The binder covers a largely helical surface of an HTH luxR-type domain-containing protein from Streptomyces, where nonpolar side chains lie between a glycine-rich stretch and several charged residues.

Target sequence: MAHPSPEPGAHDGDGAQRGEVLVLLLRVIDGLAALERAHEQVVHELRRLHPAIERDGEAVGEQVGGGFTDWCRASGLTERESLTLAALLTGATNRKIGRDLGVTERTVKNTLRSVYVKLGVSGRSEAISRTMAHMVGRRIVP

Starting minibinder, 80 residues: MSLEEMIRKFREEGNEFVMLDKNGRMRFVTLEELMRAAAEEGGVRSVIIFYPDGTMAHIEADLENREGQEELKRLLASAN

Predicted complex (target, then binder):
Amino acid sequence: MAHPSPEPGAHDGDGAQRGEVLVLLLRVIDGLAALERAHEQVVHELRRLHPAIERDGEAVGEQVGGGFTDWCRASGLTERESLTLAALLTGATNRKIGRDLGVTERTVKNTLRSVYVKLGVSGRSEAISRTMAHMVGRRIVP
Amino acid sequence: MSLEEMIRKFREEGNEFVMLDKNGRMRFVTLEELMRAAAEEGGVRSVIIFYPDGTMAHIEADLENREGQEELKRLLASAN
């Protein structure tokens, strides 16, 4: 009755498919904000799944995070510097980063300068490529 | 696939999220914090997702809601 049609697909595109599902989830939640009852229903279901928060407490001693936060921590970045780097990876200008972080463009420039020093890079392009290479596990060839 | 199953899958994958909230604050968040903020109208202005395979996505609310769609329509109309 609820048996879905089996469609063994290629293993390719799992990352893109998962990203698309998350985007659809966010769009459903955001779109349902205009539909008050459906919105509350989605939120309620999401919160019912939230009881796994007890496991989050169990994992506190674990280094939570994937490649990006591990890279930032290993590089000695502060939280401000890590957020600034994350925004940089989106292609945002220093002006936009400043608006998003609630700081001046000058502060962004100074923060990025500290980031470049800590990453051992000379500028914006190298910071992006070095960070992306680490996240995909690429070996950096001298 | 059910909504619950999708949420469980994303929780288990080790995804990382950076959220710009409605108050203009950017911070690292858990999936649960992101979903809670997204339940409010305009609660998430943008999110950056870092996937375990090293790829990333950047989702901006303006591009995905009616205001973003209306802005795109205006831009396309002015090009005529």
């Amino acid at each position: 009755m609820a048996h879905p049609s089996p469609e063994p697909g290629a293993h390719d595109g799992d990352g893109a498919q998962r990203g698309e599902v998350l985007v659809l989830l966010l769009r459903v939640i955001d779109g349902l904000a205009a539909l008050e009852r459906a919105h509350e229903q989605v939120v309620h279901e999401l919160r019912r799944l939230h009881p796994a928060i007890e496991r989050d407490g169990e994992a506190v001693g674990e280094q939570v995070g994937g490649g990006f936060t591990d890279w930032c921590r290993a590089s000695g970045l502060t939280e401000r510097e890590s957020l600034t780097l994350a925004a940089l990876l989106t292609g945002a200008t220093n002006r936009k980063i400043g608006r998003d972080l609630g700081v001046t463009e000058r502060t962004v420039k100074n923060t990025l300068r500290s980031v470049y020093v800590k990453l051992g890079v000379s500028g914006r392009s190298e910071a992006i490529s070095r960070t992306m290479a680490h996240m995909v596990g690429r070996r950096i060839v001298p | 696939m059910s909504l619950e199953e999708m949420i469980r899958k994303f929780r288990e994958e080790g995804n990382e999220f950076v959220m710009l909230d409605k108050n203009g604050r950017m911070r690292f968040v858990t999936l649960e914090e992101l979903m809670r903020a997204a339940a409010e109208e305009g609660g998430v202005r943008s999110v950056i997702i870092f996937y375990p395979d090293g790829t990333m996505a950047h989702i901006e609310a303006d591009l995905e809601n009616r205001e973003g769609q209306e802005e795109l329509k205006r831009l396309l109309a002015s090009a005529n």

All structures and changes in binding described here are computed, and none has been checked by experiment. Each mutant is built on the baseline, the best design so far, and its substitutions are kept only where stated.

## I59Q+E60T

What does I59Q+E60T do in the binder's fourth strand?

It is predicted to weaken binding. In the baseline, Ile59 rests against target Val23 and Glu60 forms a salt bridge with target Lys96. Losing either could matter, but the mutant cannot be placed reliably.

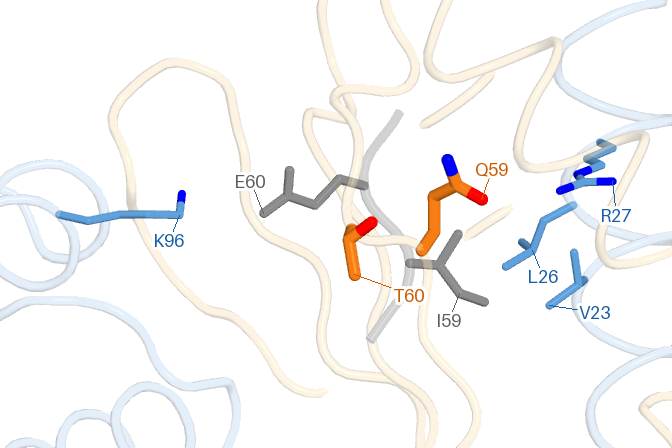
I59Q+E60T on the earlier pose, with old side chains gray, new ones orange, and target Val23, Leu26, Arg27 and Lys96 blue. Each close-up shows one of several predicted models, with close polar atoms joined by dashes; the text follows the consensus of the predictions, so the two can differ.

## I7M+E13Q

How does I7M+E13Q, in the first helix and following loop, fare?

Predicted binding is about unchanged. The binder shifts, giving up Ile7's contact with target Leu49 and Glu13's salt bridge to target Arg18, so both seem dispensable.

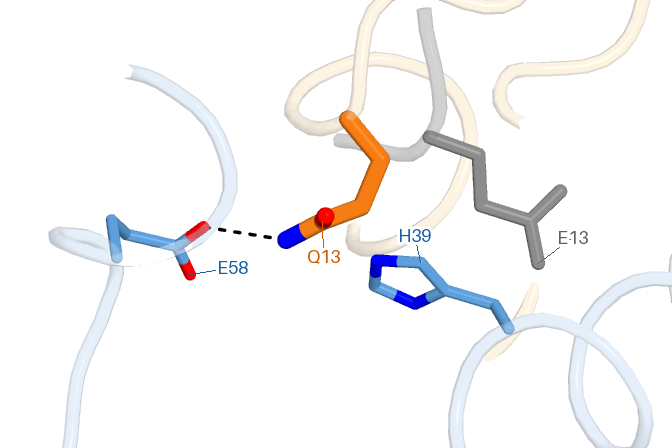
E13Q near target His39 and Glu58, with the old binder overlaid on the new pose.

## F50V

What follows from F50V in the third strand?

The mutant is predicted to bind far worse and has no dependable pose. Binder Phe50 nestles among target Phe68, Ala86, Leu89 and Met135, a nonpolar patch that valine is probably too short to span.

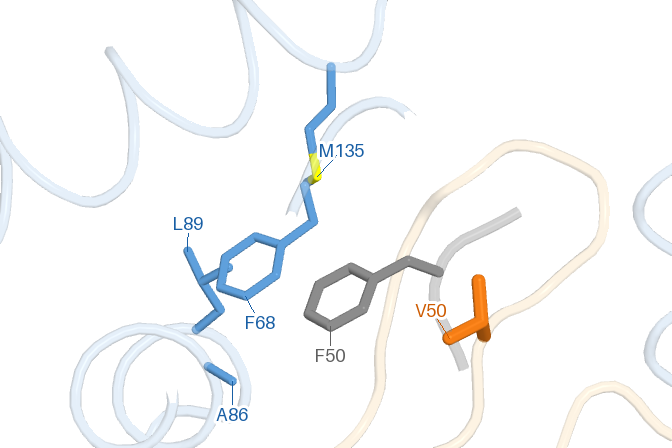
F50V on the earlier pose, beside target Phe68, Ala86, Leu89 and Met135.

## V18F+M56L

What about V18F+M56L, in the first and fourth strands?

The pair is predicted to diminish binding greatly. Binder Val18 meets target Leu83, and binder Met56 meets target Leu89, Thr90 and Met132. Both replacements are hydrophobic, suggesting a problem of shape, though their placement is uncertain.

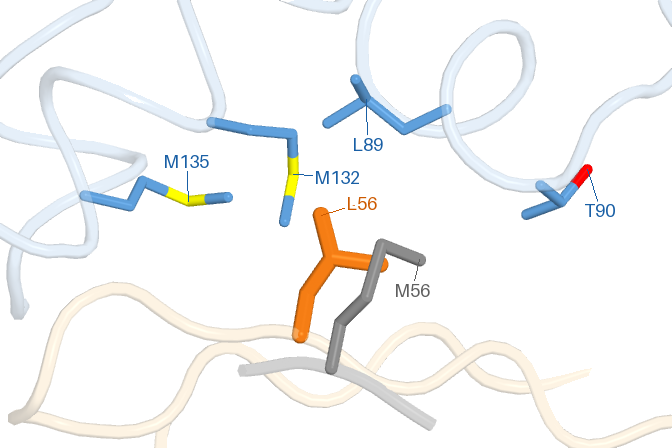
M56L on the earlier pose, beside target Leu89, Thr90, Met132 and Met135.

## R27F+E64N

How does R27F+E64N, in the second strand and a loop, compare?

It is predicted to weaken binding sharply. Binder Arg27 only grazes target Leu83, while binder Glu64 lies against the target's own Arg27. With no reliable new pose, these modest contacts leave the large effect unexplained.

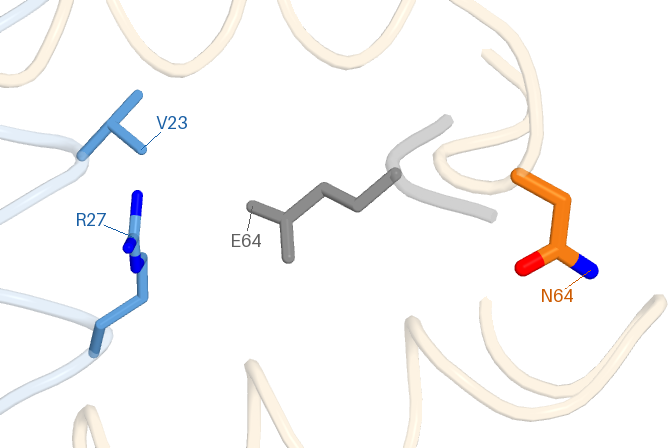
E64N beside target Val23 and Arg27.

## F50Y

What happens when F50Y adds a hydroxyl to the third-strand ring?

Much worse binding is predicted, with no settled pose. The hydroxyl may crowd the patch around target Phe68 and Leu89, or be buried without a hydrogen-bond partner.

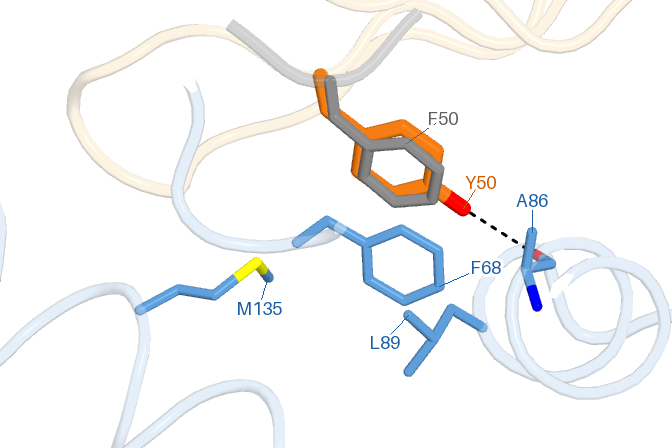
F50Y among target Phe68, Ala86, Leu89 and Met135.

## F28I+I49L

What does F28I+I49L do in the second and third strands?

It is predicted to diminish binding severely, leaving the pose unresolved. Binder Phe28 covers target Phe68, Thr69, Ser82 and Leu83, and binder Ile49 touches target Leu22. Losing the broad ring is a plausible cause, but is not isolated here.

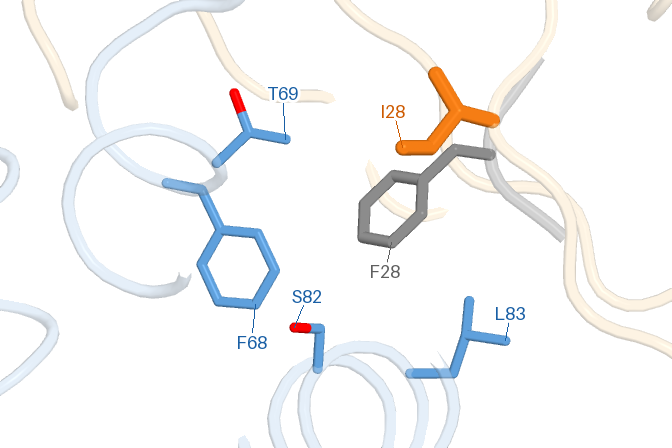
F28I on the earlier pose, beside target Phe68, Thr69, Ser82 and Leu83.

## F50I+N65R

How does F50I+N65R, in the third strand and a loop, turn out?

This mutant is predicted to bind far worse and cannot be positioned with confidence. Binder Asn65 has no stable partner, so suspicion falls on isoleucine, whose early branching may fit Phe50's site poorly.

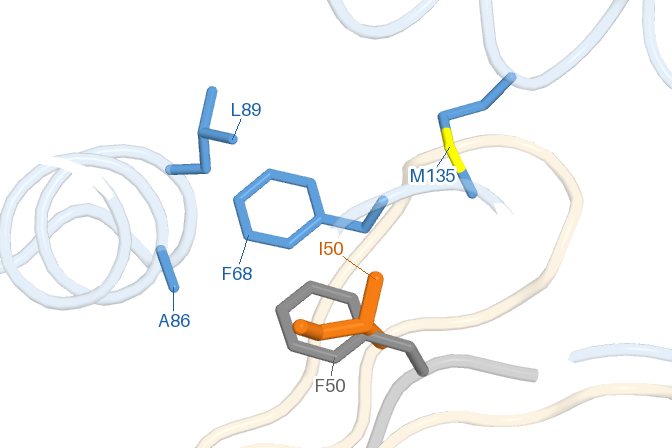
F50I among target Phe68, Ala86, Leu89 and Met135.

## E12R+E13G

What comes of E12R+E13G, where the first helix ends?

It is predicted to strengthen binding and becomes the baseline. Neither new residue holds the target, and the salt bridge to target Arg18 goes. The benefit may come from repositioning: binder Ile7 reaches target Leu32, binder Arg11 pairs with target Glu36, and binder Glu16 hydrogen-bonds to the backbone of target Gly67.

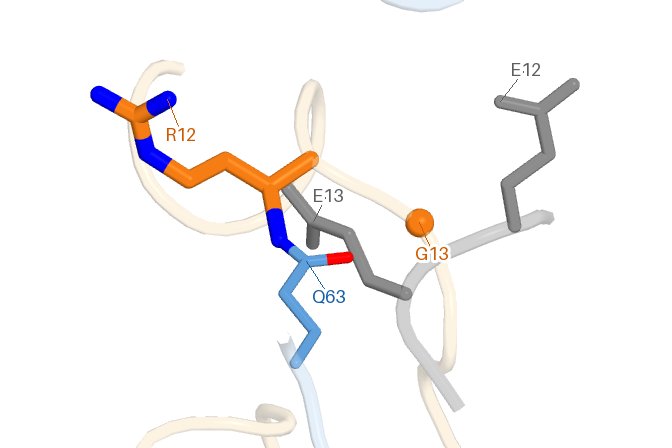
E12R+E13G near target Gln63, with the old binder overlaid on the new pose.

## F28I+M56I

What does F28I+M56I do in the second and fourth strands?

The pair is predicted to weaken binding, and its pose is uncertain. Isoleucine may match neither Phe28's spread over target Phe68, Ser82 and Leu83 nor Met56's reach to target Leu89 and Thr90.

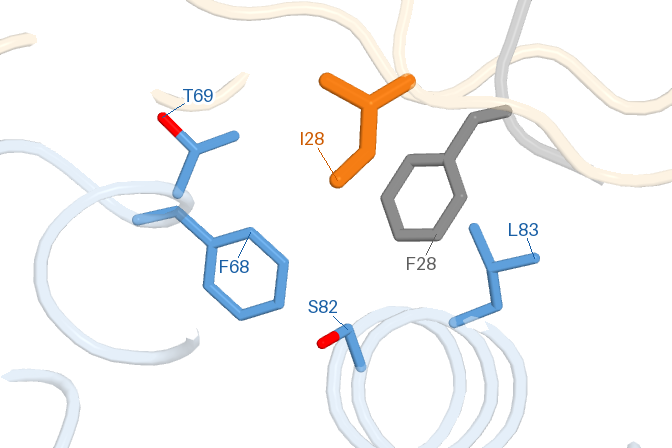
F28I beside target Phe68, Thr69, Ser82 and Leu83.

## E16K+A39G

How does E16K+A39G, in the first strand and second helix, fare?

It is predicted to bind much worse, without a trustworthy pose. Binder Glu16 hydrogen-bonds to the backbone of target Gly67, Phe68 and Thr69, and to that threonine's side chain. Lysine's side chain cannot accept such bonds. Binder Ala39 has no lasting contact, though glycine could loosen its helix.

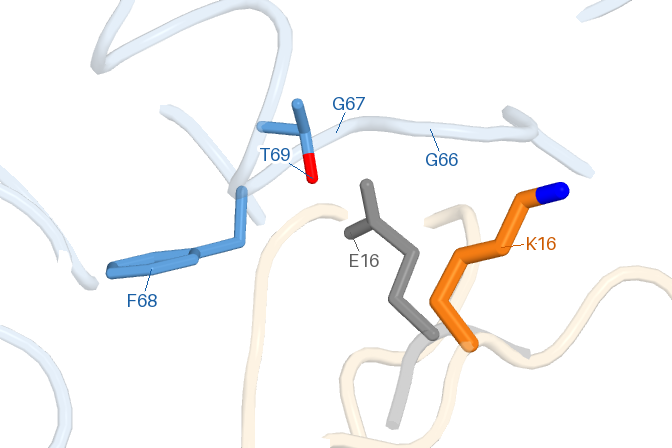
E16K on the earlier pose, beside target Gly66, Gly67, Phe68 and Thr69.

## R12A+L20Q

What follows from R12A+L20Q, in the first helix and first strand?

The substitutions are predicted to diminish binding. Ala12 brushes target Gln63, and Gln20 trades leucine's packing against target Asp100 for a hydrogen bond to its backbone. The binder also moves and loses Glu16's bond to target Gly67, which may contribute.

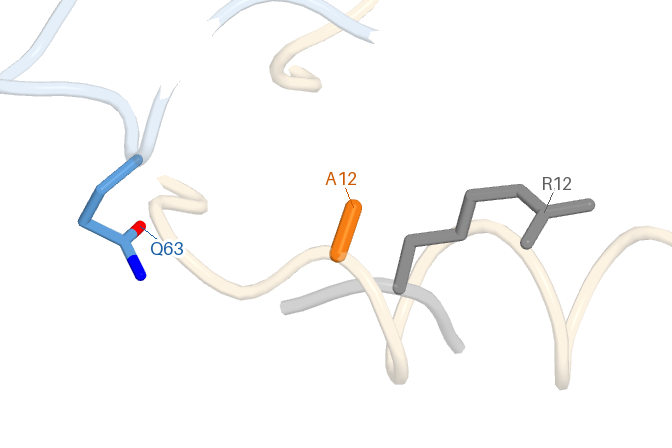
R12A beside target Gln63.

## F10L+L20N

And F10L+L20N, in the same helix and strand?

This pair is predicted to boost binding and joins the baseline. As the pose shifts, binder position 10 moves from target Ile29 to Leu26. Asn20 both touches and hydrogen-bonds to target Asp100, so a short amide may suit this polar spot, although either substitution could be responsible.

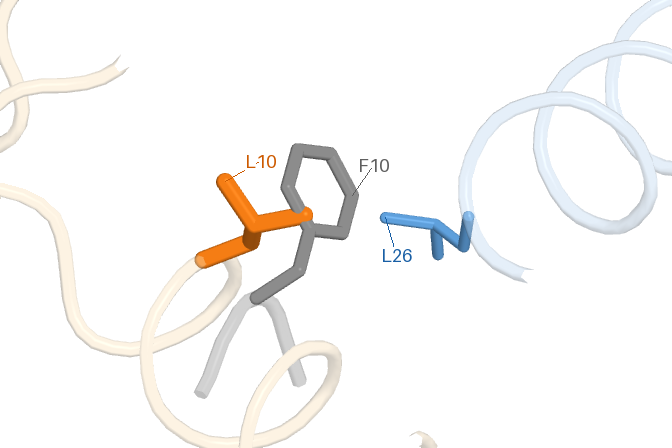
F10L near target Leu26, with the old binder overlaid on the new pose.

## F28N

What does F28N do in the second strand?

It is predicted to weaken binding greatly. Where Phe28 covers target Phe68, Thr69, Ser82 and Leu83, asparagine only skims Thr69 and Leu83. A new bond from binder Glu16 to target Gly66's backbone apparently cannot repay the lost packing.

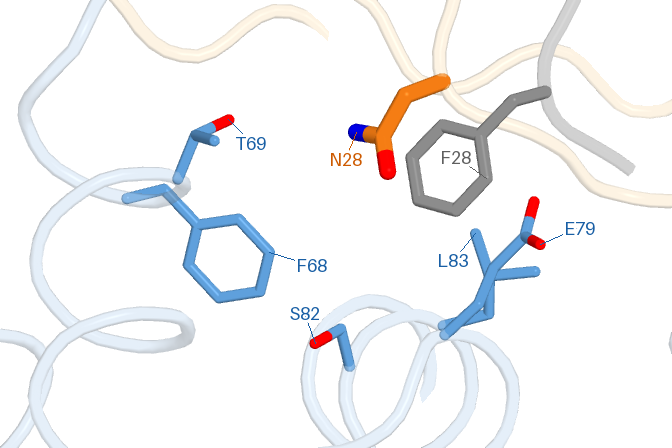
F28N beside target Phe68, Thr69, Glu79, Ser82 and Leu83.

## L34Y

How does L34Y in the second helix compare?

Predicted binding stays much the same. Tyrosine gains a contact with target Leu26, but binder Met26 loses a backbone hydrogen bond with target Asp100, perhaps an even trade.

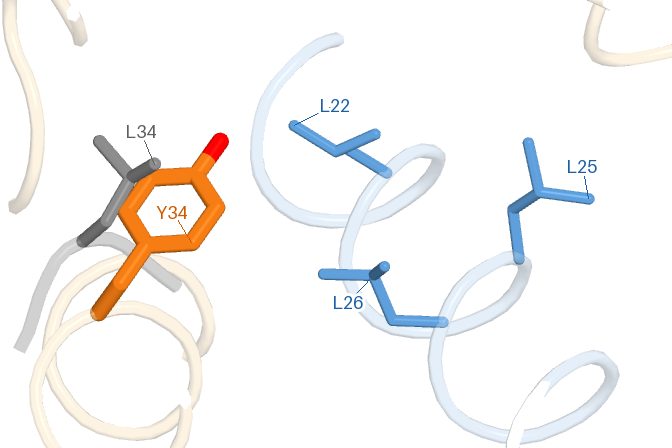
L34Y beside target Leu22, Leu25 and Leu26.

## S46M+P52A

What comes of S46M+P52A, in the third strand and next loop?

The mutant is predicted to bind better and becomes the baseline. Met46 now grazes target Asp100, and Ala52, like proline, just reaches target Arg139. Binder Asn20 stops packing against Asp100 as the pose shifts. These contacts do not explain the gain.

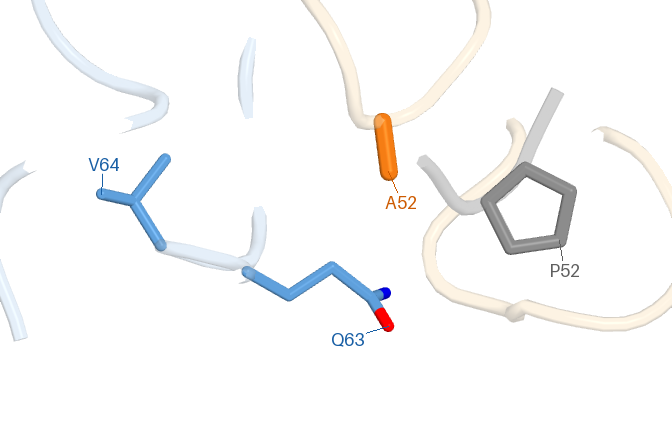
P52A with target Gln63 and Val64.

## M6K

What happens with M6K in the first helix?

It is predicted to strengthen binding greatly and is kept. Neither the baseline's methionine nor the lysine steadily touches the target, so the effect is probably indirect. The shifted binder gains a bond from Glu16 to target Gly67's backbone and loses Ile59's contact with target Leu25.

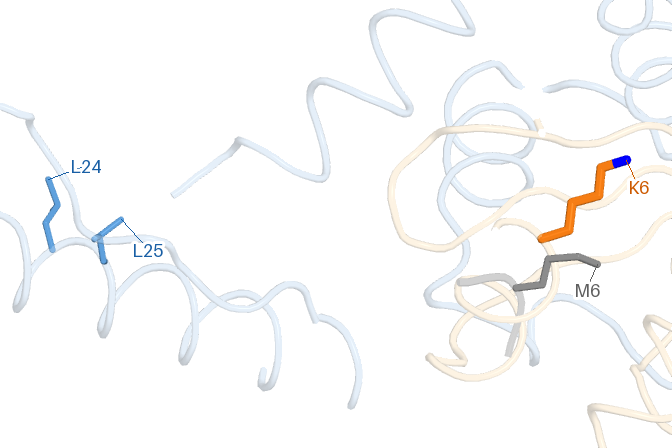
M6K with target Leu24 and Leu25.

## F50M

What does F50M do in the third strand?

It leaves predicted binding about level, and Phe50 stays. Methionine retains target Phe68 and Met135 but not Ala86 or Leu89, while binder Met26 leaves target Ala87. A flexible nonpolar chain may fit where valine, isoleucine and tyrosine do not.

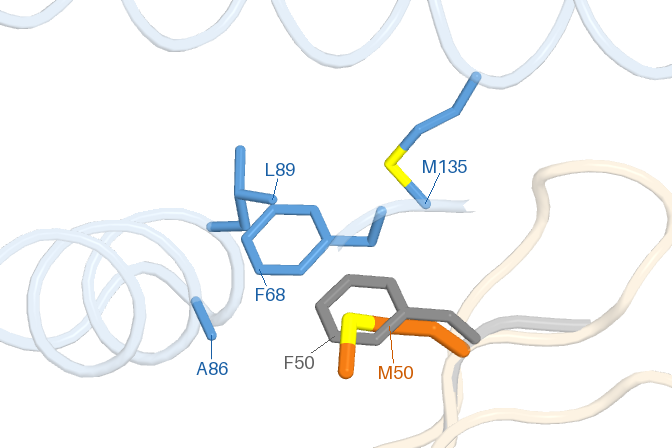
F50M among target Phe68, Ala86, Leu89 and Met135.

## M26Y+E60Q

How does M26Y+E60Q, in the second and fourth strands, fare?

It is predicted to bind about as well as the baseline. Tyr26 exchanges target Ala87 for Leu83 while keeping Asp100 and Leu101. Gln60 forfeits the salt bridge to target Lys96 but removes a like charge near Asp100, whose backbone loses its bond to binder Asn20. These effects may cancel.

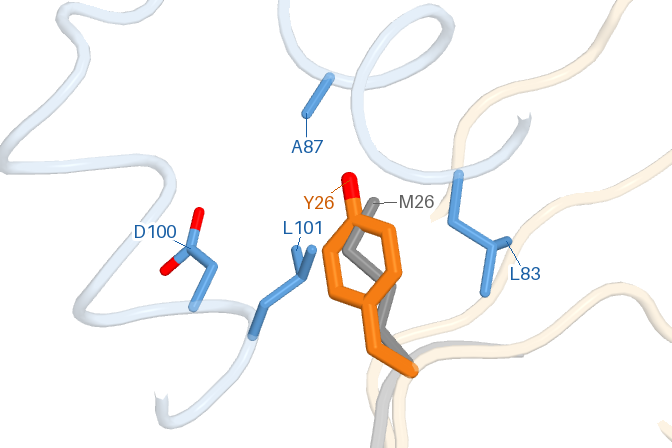
M26Y near target Leu83, Ala87, Asp100 and Leu101, with the old binder overlaid on the new pose.

## What the target wants

The best design carries M6K+F10L+E12R+E13G+L20N+S46M+P52A and is predicted to bind far better than the start, with a confidently modelled interface.

Final sequence: MSLEEKIRKLRRGGNEFVMNDKNGRMRFVTLEELMRAAAEEGGVRMVIIFYADGTMAHIEADLENREGQEELKRLLASAN

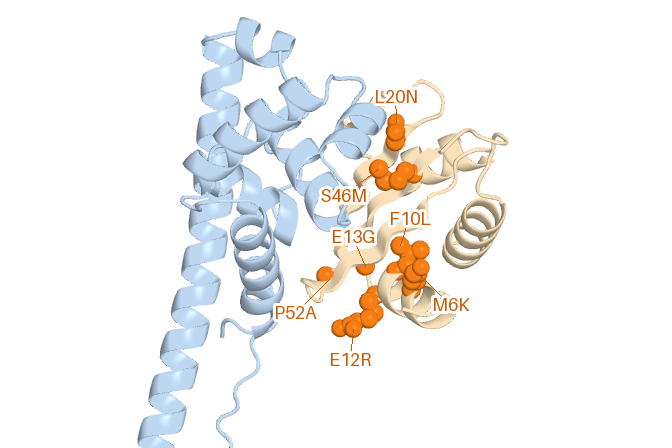
The final complex, with the target pale blue, the binder pale orange and substituted side chains as orange spheres.

The predictions favor a binder whose strands lay a nonpolar face on the target's helices. Phe28 supplies a broad ring over target Phe68 and Leu83, and position 50 needs phenylalanine or methionine to reach target Phe68 and Met135. Binder Val18, Met26, Ile48, Met56 and His58 extend this packing.

At the edges, they favor Glu16 accepting hydrogen bonds from target Gly67 to Thr69, and possibly a short amide at binder position 20 beside target Asp100. Glu60's salt bridge appears negotiable. Lysine at binder position 6 is favored despite making no steady contact.

The predictions argue against valine, isoleucine or tyrosine at binder position 50, and against removing the ring at 28. On the evidence of paired substitutions only, they also disfavor a positive charge at 16, extra bulk at 18 and branched side chains at 56.